A surface made of histidine rings, prolines, glycines and other small residues offers a binder few charges to pair with, so recognition must rely largely on shape, close packing and the occasional hydrogen bond. This is the problem posed by a site on a CHRD domain-containing protein from Pseudomonas sp., approached here with a 71-residue minibinder.

Target sequence: MPMKLTLVRSSLTIAALAALSLTGPVAAQETPADNATHGSHAGKEAMAPQPLGGIKLSAALTGPVETPKGDPDGTGQFAARLNPGHSQLCYTLTSAMIAAPTAAHIHVGKAGEAGPPVLPLQAQTTSETCVAIAKELADKILAEPAGYYVNVHNAEFPGGAIRAQLKKG

Starting binder: MKYSKKELMEKIKYLAENGLADAFIDFYYRKNGKEPDGDFSEIFAEFEASDEYKKAKEERRKEKERKLRAQ

The target's strands supply T102, H105, H107 and H153, and its loops supply T67, A114 to P117, and A155 to G159. The binder meets them with its first two helices and the loop that follows. Each variant makes two substitutions in the best design so far, initially the starting binder. All structures, gains, losses and ties described here are computed rather than measured.

## A16R and E59D

In the binder, A16 of helix 1 rests against target T102, while E59 of helix 4 has no lasting contact. The model estimates that the pair greatly diminishes binding. No reliable bound arrangement emerges, plausibly because arginine cannot fit where a methyl group sat.

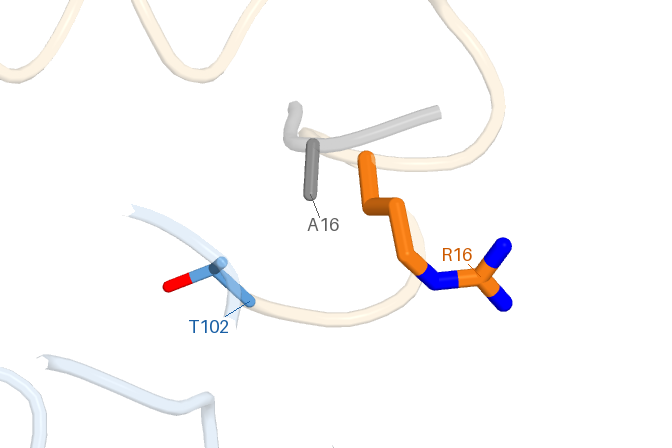
A16R overlaid on the earlier pose beside target T102, with the old side chain gray, the new one orange and target residues blue. Throughout, dashed lines are the polar contacts of just the one model drawn; a bond that most other predictions lack is treated as absent in the text.

## I12F and A16F

On helix 1, I12 touches target A155 and P158, and A16 touches target T102. The change is predicted to hurt binding badly. The binder adopts a different pose, with F12 on target G115 and P116, and F16 on target H105, H107, P117 and H153. The two rings seem too bulky for the original fit.

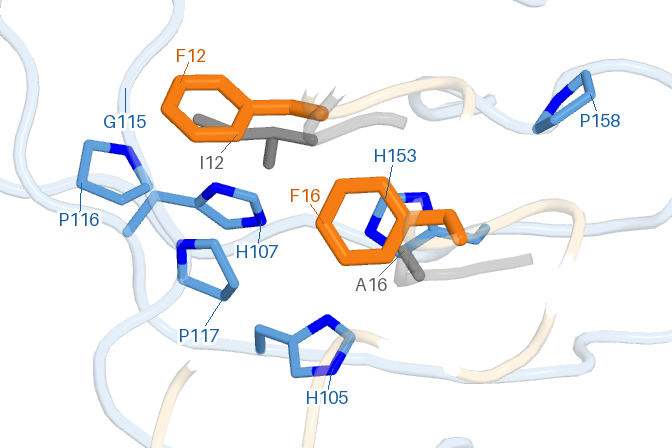
I12F and A16F in the new pose, with target H105, H107, G115 to P117, H153 and P158.

## A21L and Y29F

On helix 2, A21 meets target T102, and Y29 lies across target H107 and A114 to P117. Per the model, these substitutions probably lower affinity. F29 keeps the same partners and L21 adds target A103, but the binder shifts, trading contacts elsewhere and drawing its I25 off target P117. Either the larger leucine or the missing hydroxyl could be responsible.

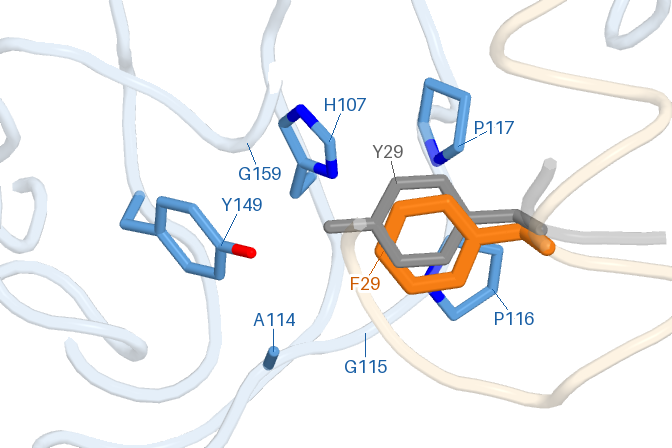
Y29F with target H107, A114 to P117, Y149 and G159.

## M9V and I12T

Helix 1 residues M9 and I12 together cover target A155, E156 and P158. For this pair, the model expects binding to fall steeply. It finds no convincing pose. Both side chains become shorter and one turns polar, which may leave the target loop poorly covered.

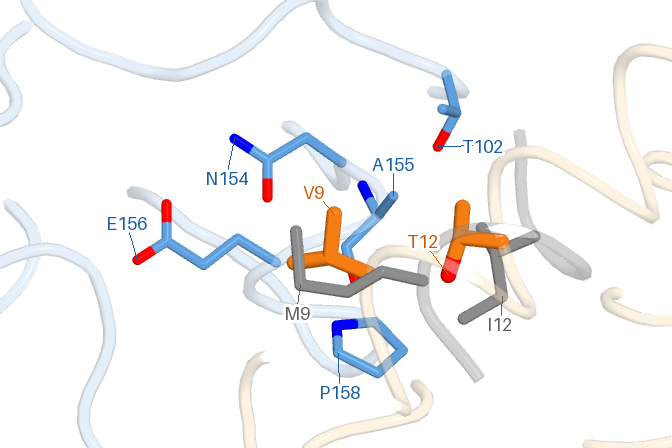
M9V and I12T overlaid on the earlier pose, near target T102, N154 to E156 and P158.

## I12L and D26Y

I12 sits against target A155 and P158, while D26 of helix 2 only grazes target P117. Predicted binding deteriorates sharply. L12 keeps its partners, Y26 presses on target P117, and binder Y29 gains a hydrogen bond to the target G115 backbone. However, the binder moves, and its I25, Y29 and F40 lose target P117, A114 and G159, respectively. The new tyrosine may be displacing better packing.

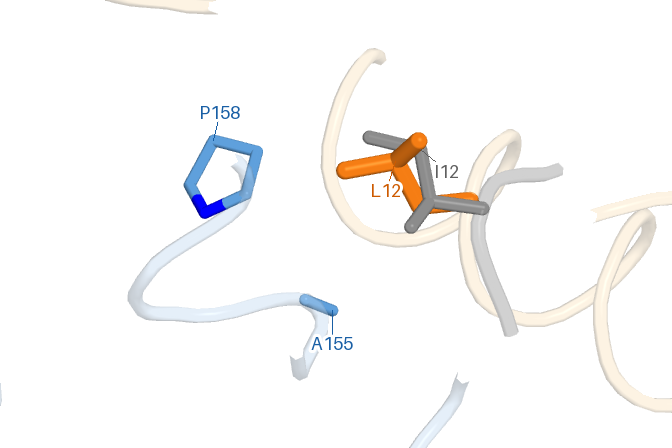
I12L in the new pose, with target A155 and P158.

## D26L and D37I

D26 and the loop residue D37 just brush target P117 and P68, respectively. The model estimates that replacing them diminishes binding. Both new side chains settle on those prolines, but the pose shifts, binder F40 loses target G159, and binder E35 approaches target E66. Repulsion between these carboxylates may help outweigh the added nonpolar contact.

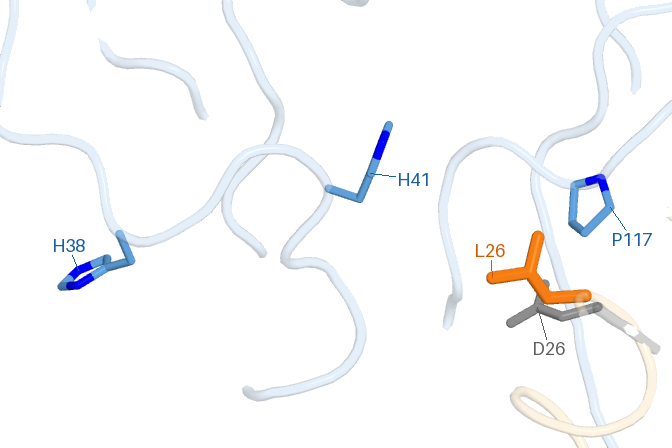
D26L with target H38, H41 and P117.

## I12L and P36S

I12 contacts target A155 and P158, and P36 in the binder loop leans on target T67. The change is predicted to be roughly neutral for binding, and the starting design is retained. Both new residues keep those contacts despite a shift in pose. Leucine thus appears tolerable at position 12, which points to D26Y as the likelier liability in the earlier pairing.

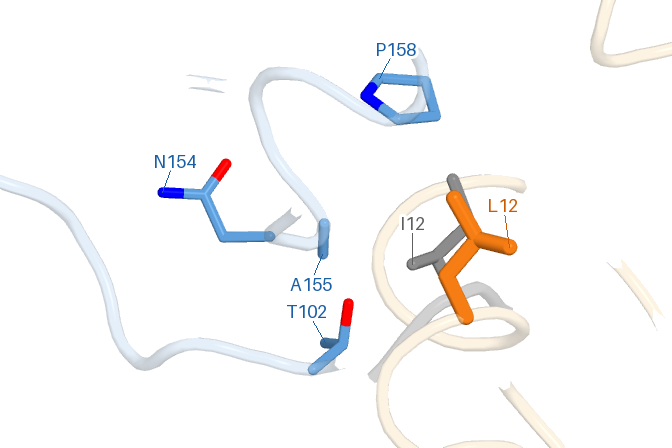
I12L with target T102, N154, A155 and P158.

## D22E and E59R

D22 of helix 2 forms a hydrogen bond with target H105, whereas E59 has no regular partner. Per the model, the pair probably lowers affinity. E22 keeps the bond and also lies against the histidine, but binder I25 and Y29 lose target P117 and A114. The extra methylene may push the helix out of register.

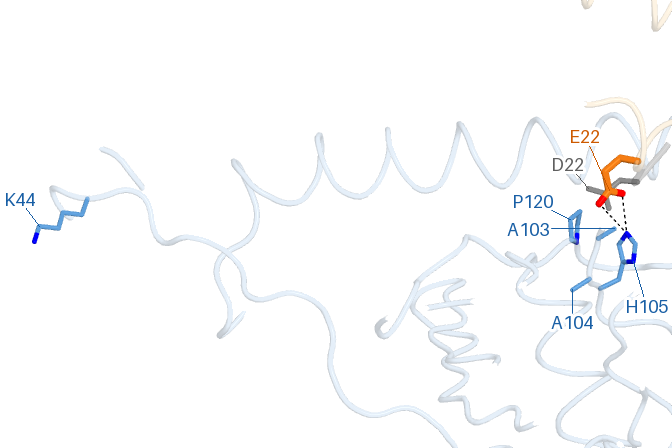
D22E with target K44, A103 to H105 and P120.

## A16L and F40Q

A16 abuts target T102, and F40 in the binder loop covers target P158 and G159. Here the model expects binding to fall a long way, and no dependable pose results. Crowding at position 16 and loss of an aromatic face against proline are both plausible causes.

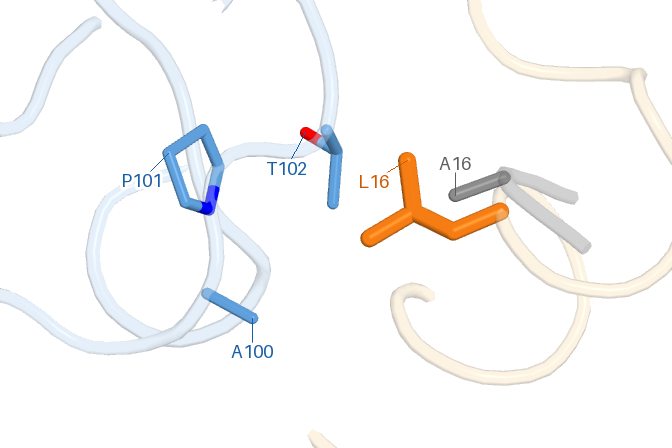
A16L overlaid on the earlier pose, near target A100, P101 and T102.

## F40V and E59Q

This variant replaces the F40 ring on target P158 and G159, along with E59 outside the interface. Modelled binding deteriorates severely. The binder has no well-defined placement, suggesting that valine, though hydrophobic, lacks the reach and flat surface of phenylalanine.

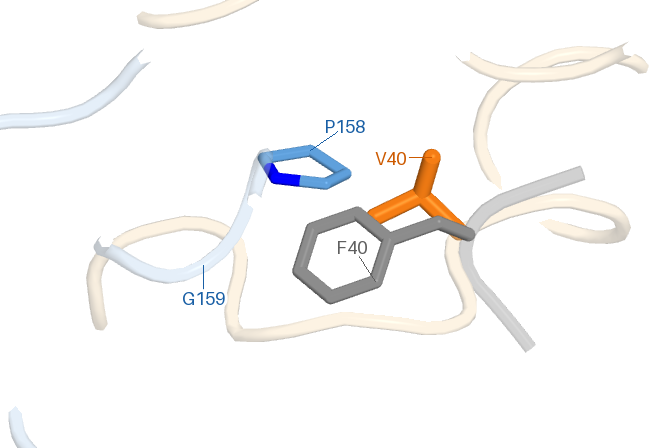
F40V overlaid on the earlier pose, near target P158 and G159.

## P36D and E59R

P36 touches target T67, while E59 makes no sustained contact. The model estimates that these substitutions greatly diminish binding, and it cannot place the binder with confidence. Earlier variants containing P36S or E59R retain a pose, so suspicion falls on the new negative charge at position 36, which may be costly to shield from water.

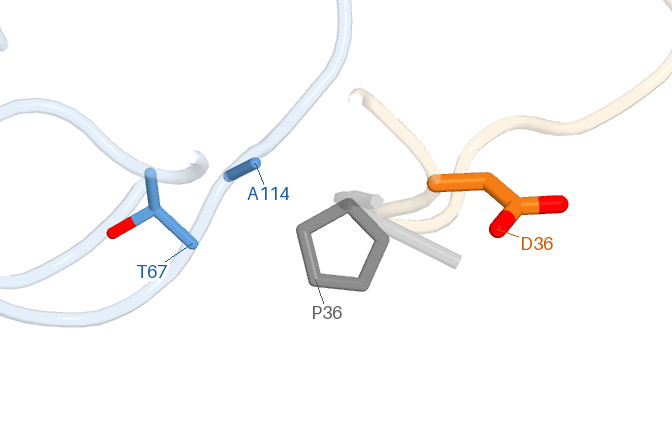
P36D overlaid on the earlier pose, near target T67 and A114.

## M9E and D26N

M9 lies against target A155 and E156, and D26 skims target P117. The change is predicted to help binding, and this variant becomes the best design so far. E9 and N26 make the same contacts as their predecessors, so the contacts do not explain the gain, especially with a glutamate now beside target E156. Neither substitution can be credited alone.

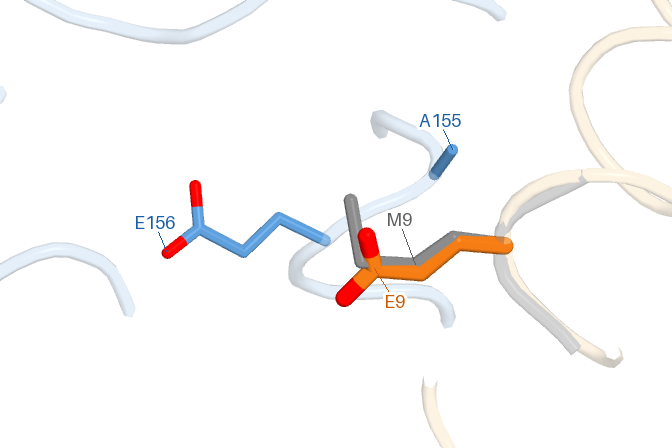
M9E with target A155 and E156.

## E35M and R60K

Neither E35 in the binder loop nor R60 in helix 4 has a stable contact with the target. Per the model, the pair probably boosts affinity, and both substitutions are carried forward.

M35 now reaches target H107 and G159. As the pose adjusts, binder P36 meets target P158 and forms a backbone-to-backbone hydrogen bond with target G159, while binder I12 gains target T102. In exchange, binder A21 leaves target T102, and binder Y29 leaves target H107 and P117. K60 remains uninvolved, so a flexible, nonpolar methionine seating the loop is the likely explanation, though it is not tested alone.

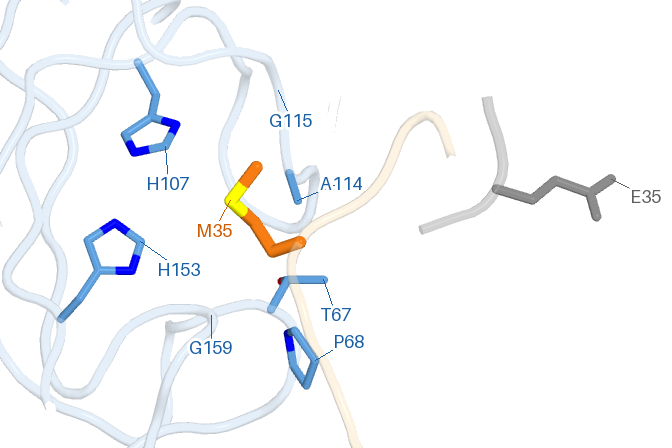
E35M in the new pose, with target T67, P68, H107, A114, G115, H153 and G159.

## A16T and Y29M

In the best design so far, A16 touches target T102, and Y29 covers target G115 and P116. For these substitutions, the model expects binding to fall sharply. No credible pose is found. Branched threonine may crowd position 16, and methionine may poorly replace a ring lying along a glycine and a proline.

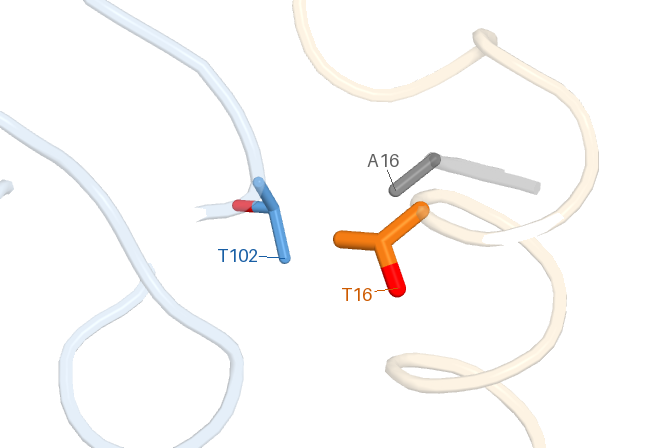
A16T overlaid on the earlier pose, near target T102.

## Y29W and N32T

Y29 rests on target G115 and P116, while N32, also on helix 2, has no consistent partner. Predicted binding improves, making this the best design so far. W29 spans target A114 as well as G115 and P116, and T32 stays out of contact. The broader indole probably suits this stretch of small residues, although an indirect contribution from T32 is possible.

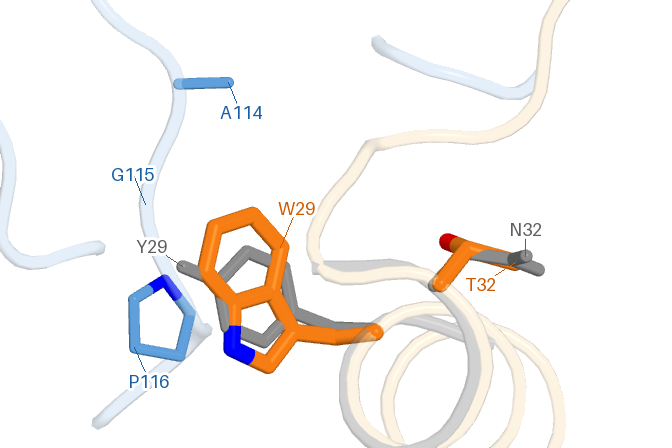
Y29W and N32T with target A114, G115 and P116.

## E9P and D22E

E9 contacts target A155 and E156, and D22 is hydrogen-bonded to target H105. The model estimates that the pair strongly diminishes binding. P9 retains only a glancing contact with target A155, while E22 keeps the bond and adds target P120. Proline may disturb helix 1, and a second predicted loss involving D22E suggests that side-chain length matters at position 22.

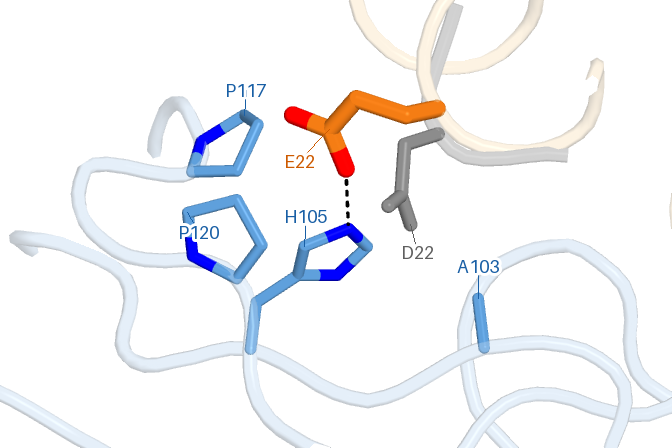
D22E with target A103, H105, P117 and P120.

## E9L and F40V

E9 meets target A155 and E156, and F40 sits on target P158. The change is predicted to hurt binding severely. L9 holds only target A155, and V40 has no lasting contact. In the shifted pose, binder I12 and K13 also lose target P158 and A155. As before, valine seems too short for position 40, though E9L may share the blame.

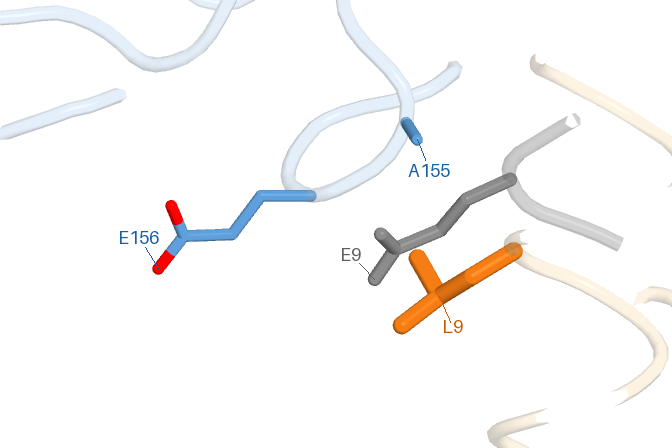
E9L in the new pose, with target A155 and E156.

## I25F and M35L

I25 of helix 2 nestles among target H105, P117 and H153, while M35 touches target H107 and G159. Per the model, the pair probably lowers affinity by a wide margin. L35 keeps its partners, but F25 loses target P117. Binder D22 gains target P120, and binder F40 loses target P158. The altered shapes may prevent helix and loop from seating together.

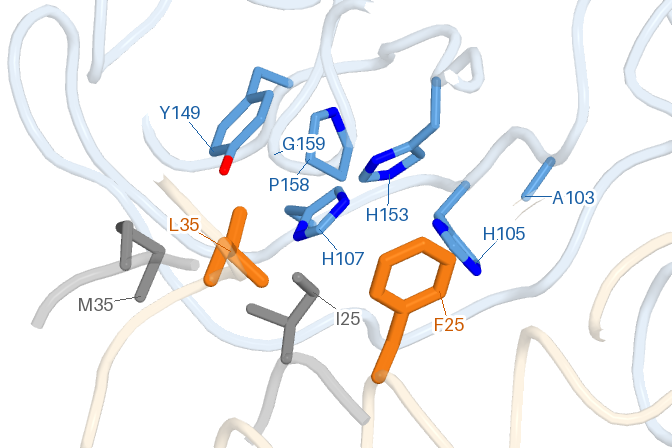
I25F and M35L in the new pose, with target residues including H105, H107, H153, P158 and G159.

## What the site favors

The best design overall is the Y29W and N32T variant, which also carries M9E, D26N, E35M and R60K. It is predicted to bind far better than the starting design, and its interface is modelled with confidence.

Final binder: MKYSKKELEEKIKYLAENGLADAFINFYWRKTGKMPDGDFSEIFAEFEASDEYKKAKEEKRKEKERKLRAQ

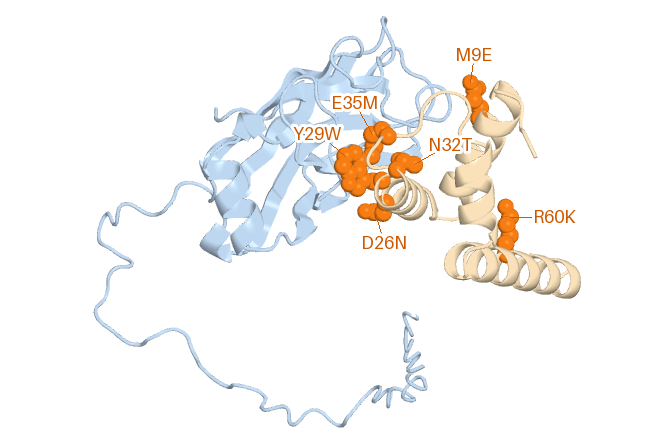
The final complex, with the target pale blue, the binder pale orange and side chains that differ from the start as orange spheres.

Because the substitutions come in pairs, preferences at single positions are inferences. On helix 1, the predictions favor a small alanine at 16 against target T102, and a medium aliphatic residue at 12 against target A155 and P158. Binder K13 and E9 complete the cover of target A155, with glutamate or methionine at 9 faring better than valine, leucine or proline.

On helix 2, they favor a short aspartate at 22 to hydrogen-bond with target H105, isoleucine at 25 among target H105, P117 and H153, and a small polar residue at 26. A broad aromatic ring at 29, tryptophan among those tried, covers target A114 to P116.

In the binder loop, they favor methionine at 35 against target H107 and G159, proline at 36 with its backbone bonded to target G159, and phenylalanine at 40 on target P158. Binder D37 rests on target P68.

The predictions argue against added bulk at binder positions 16, 25 and 26, a longer acid at 22, negative charge at 36, and loss of the rings at 29 and 40. They tend to reward new contacts that leave both helices and the loop seated together.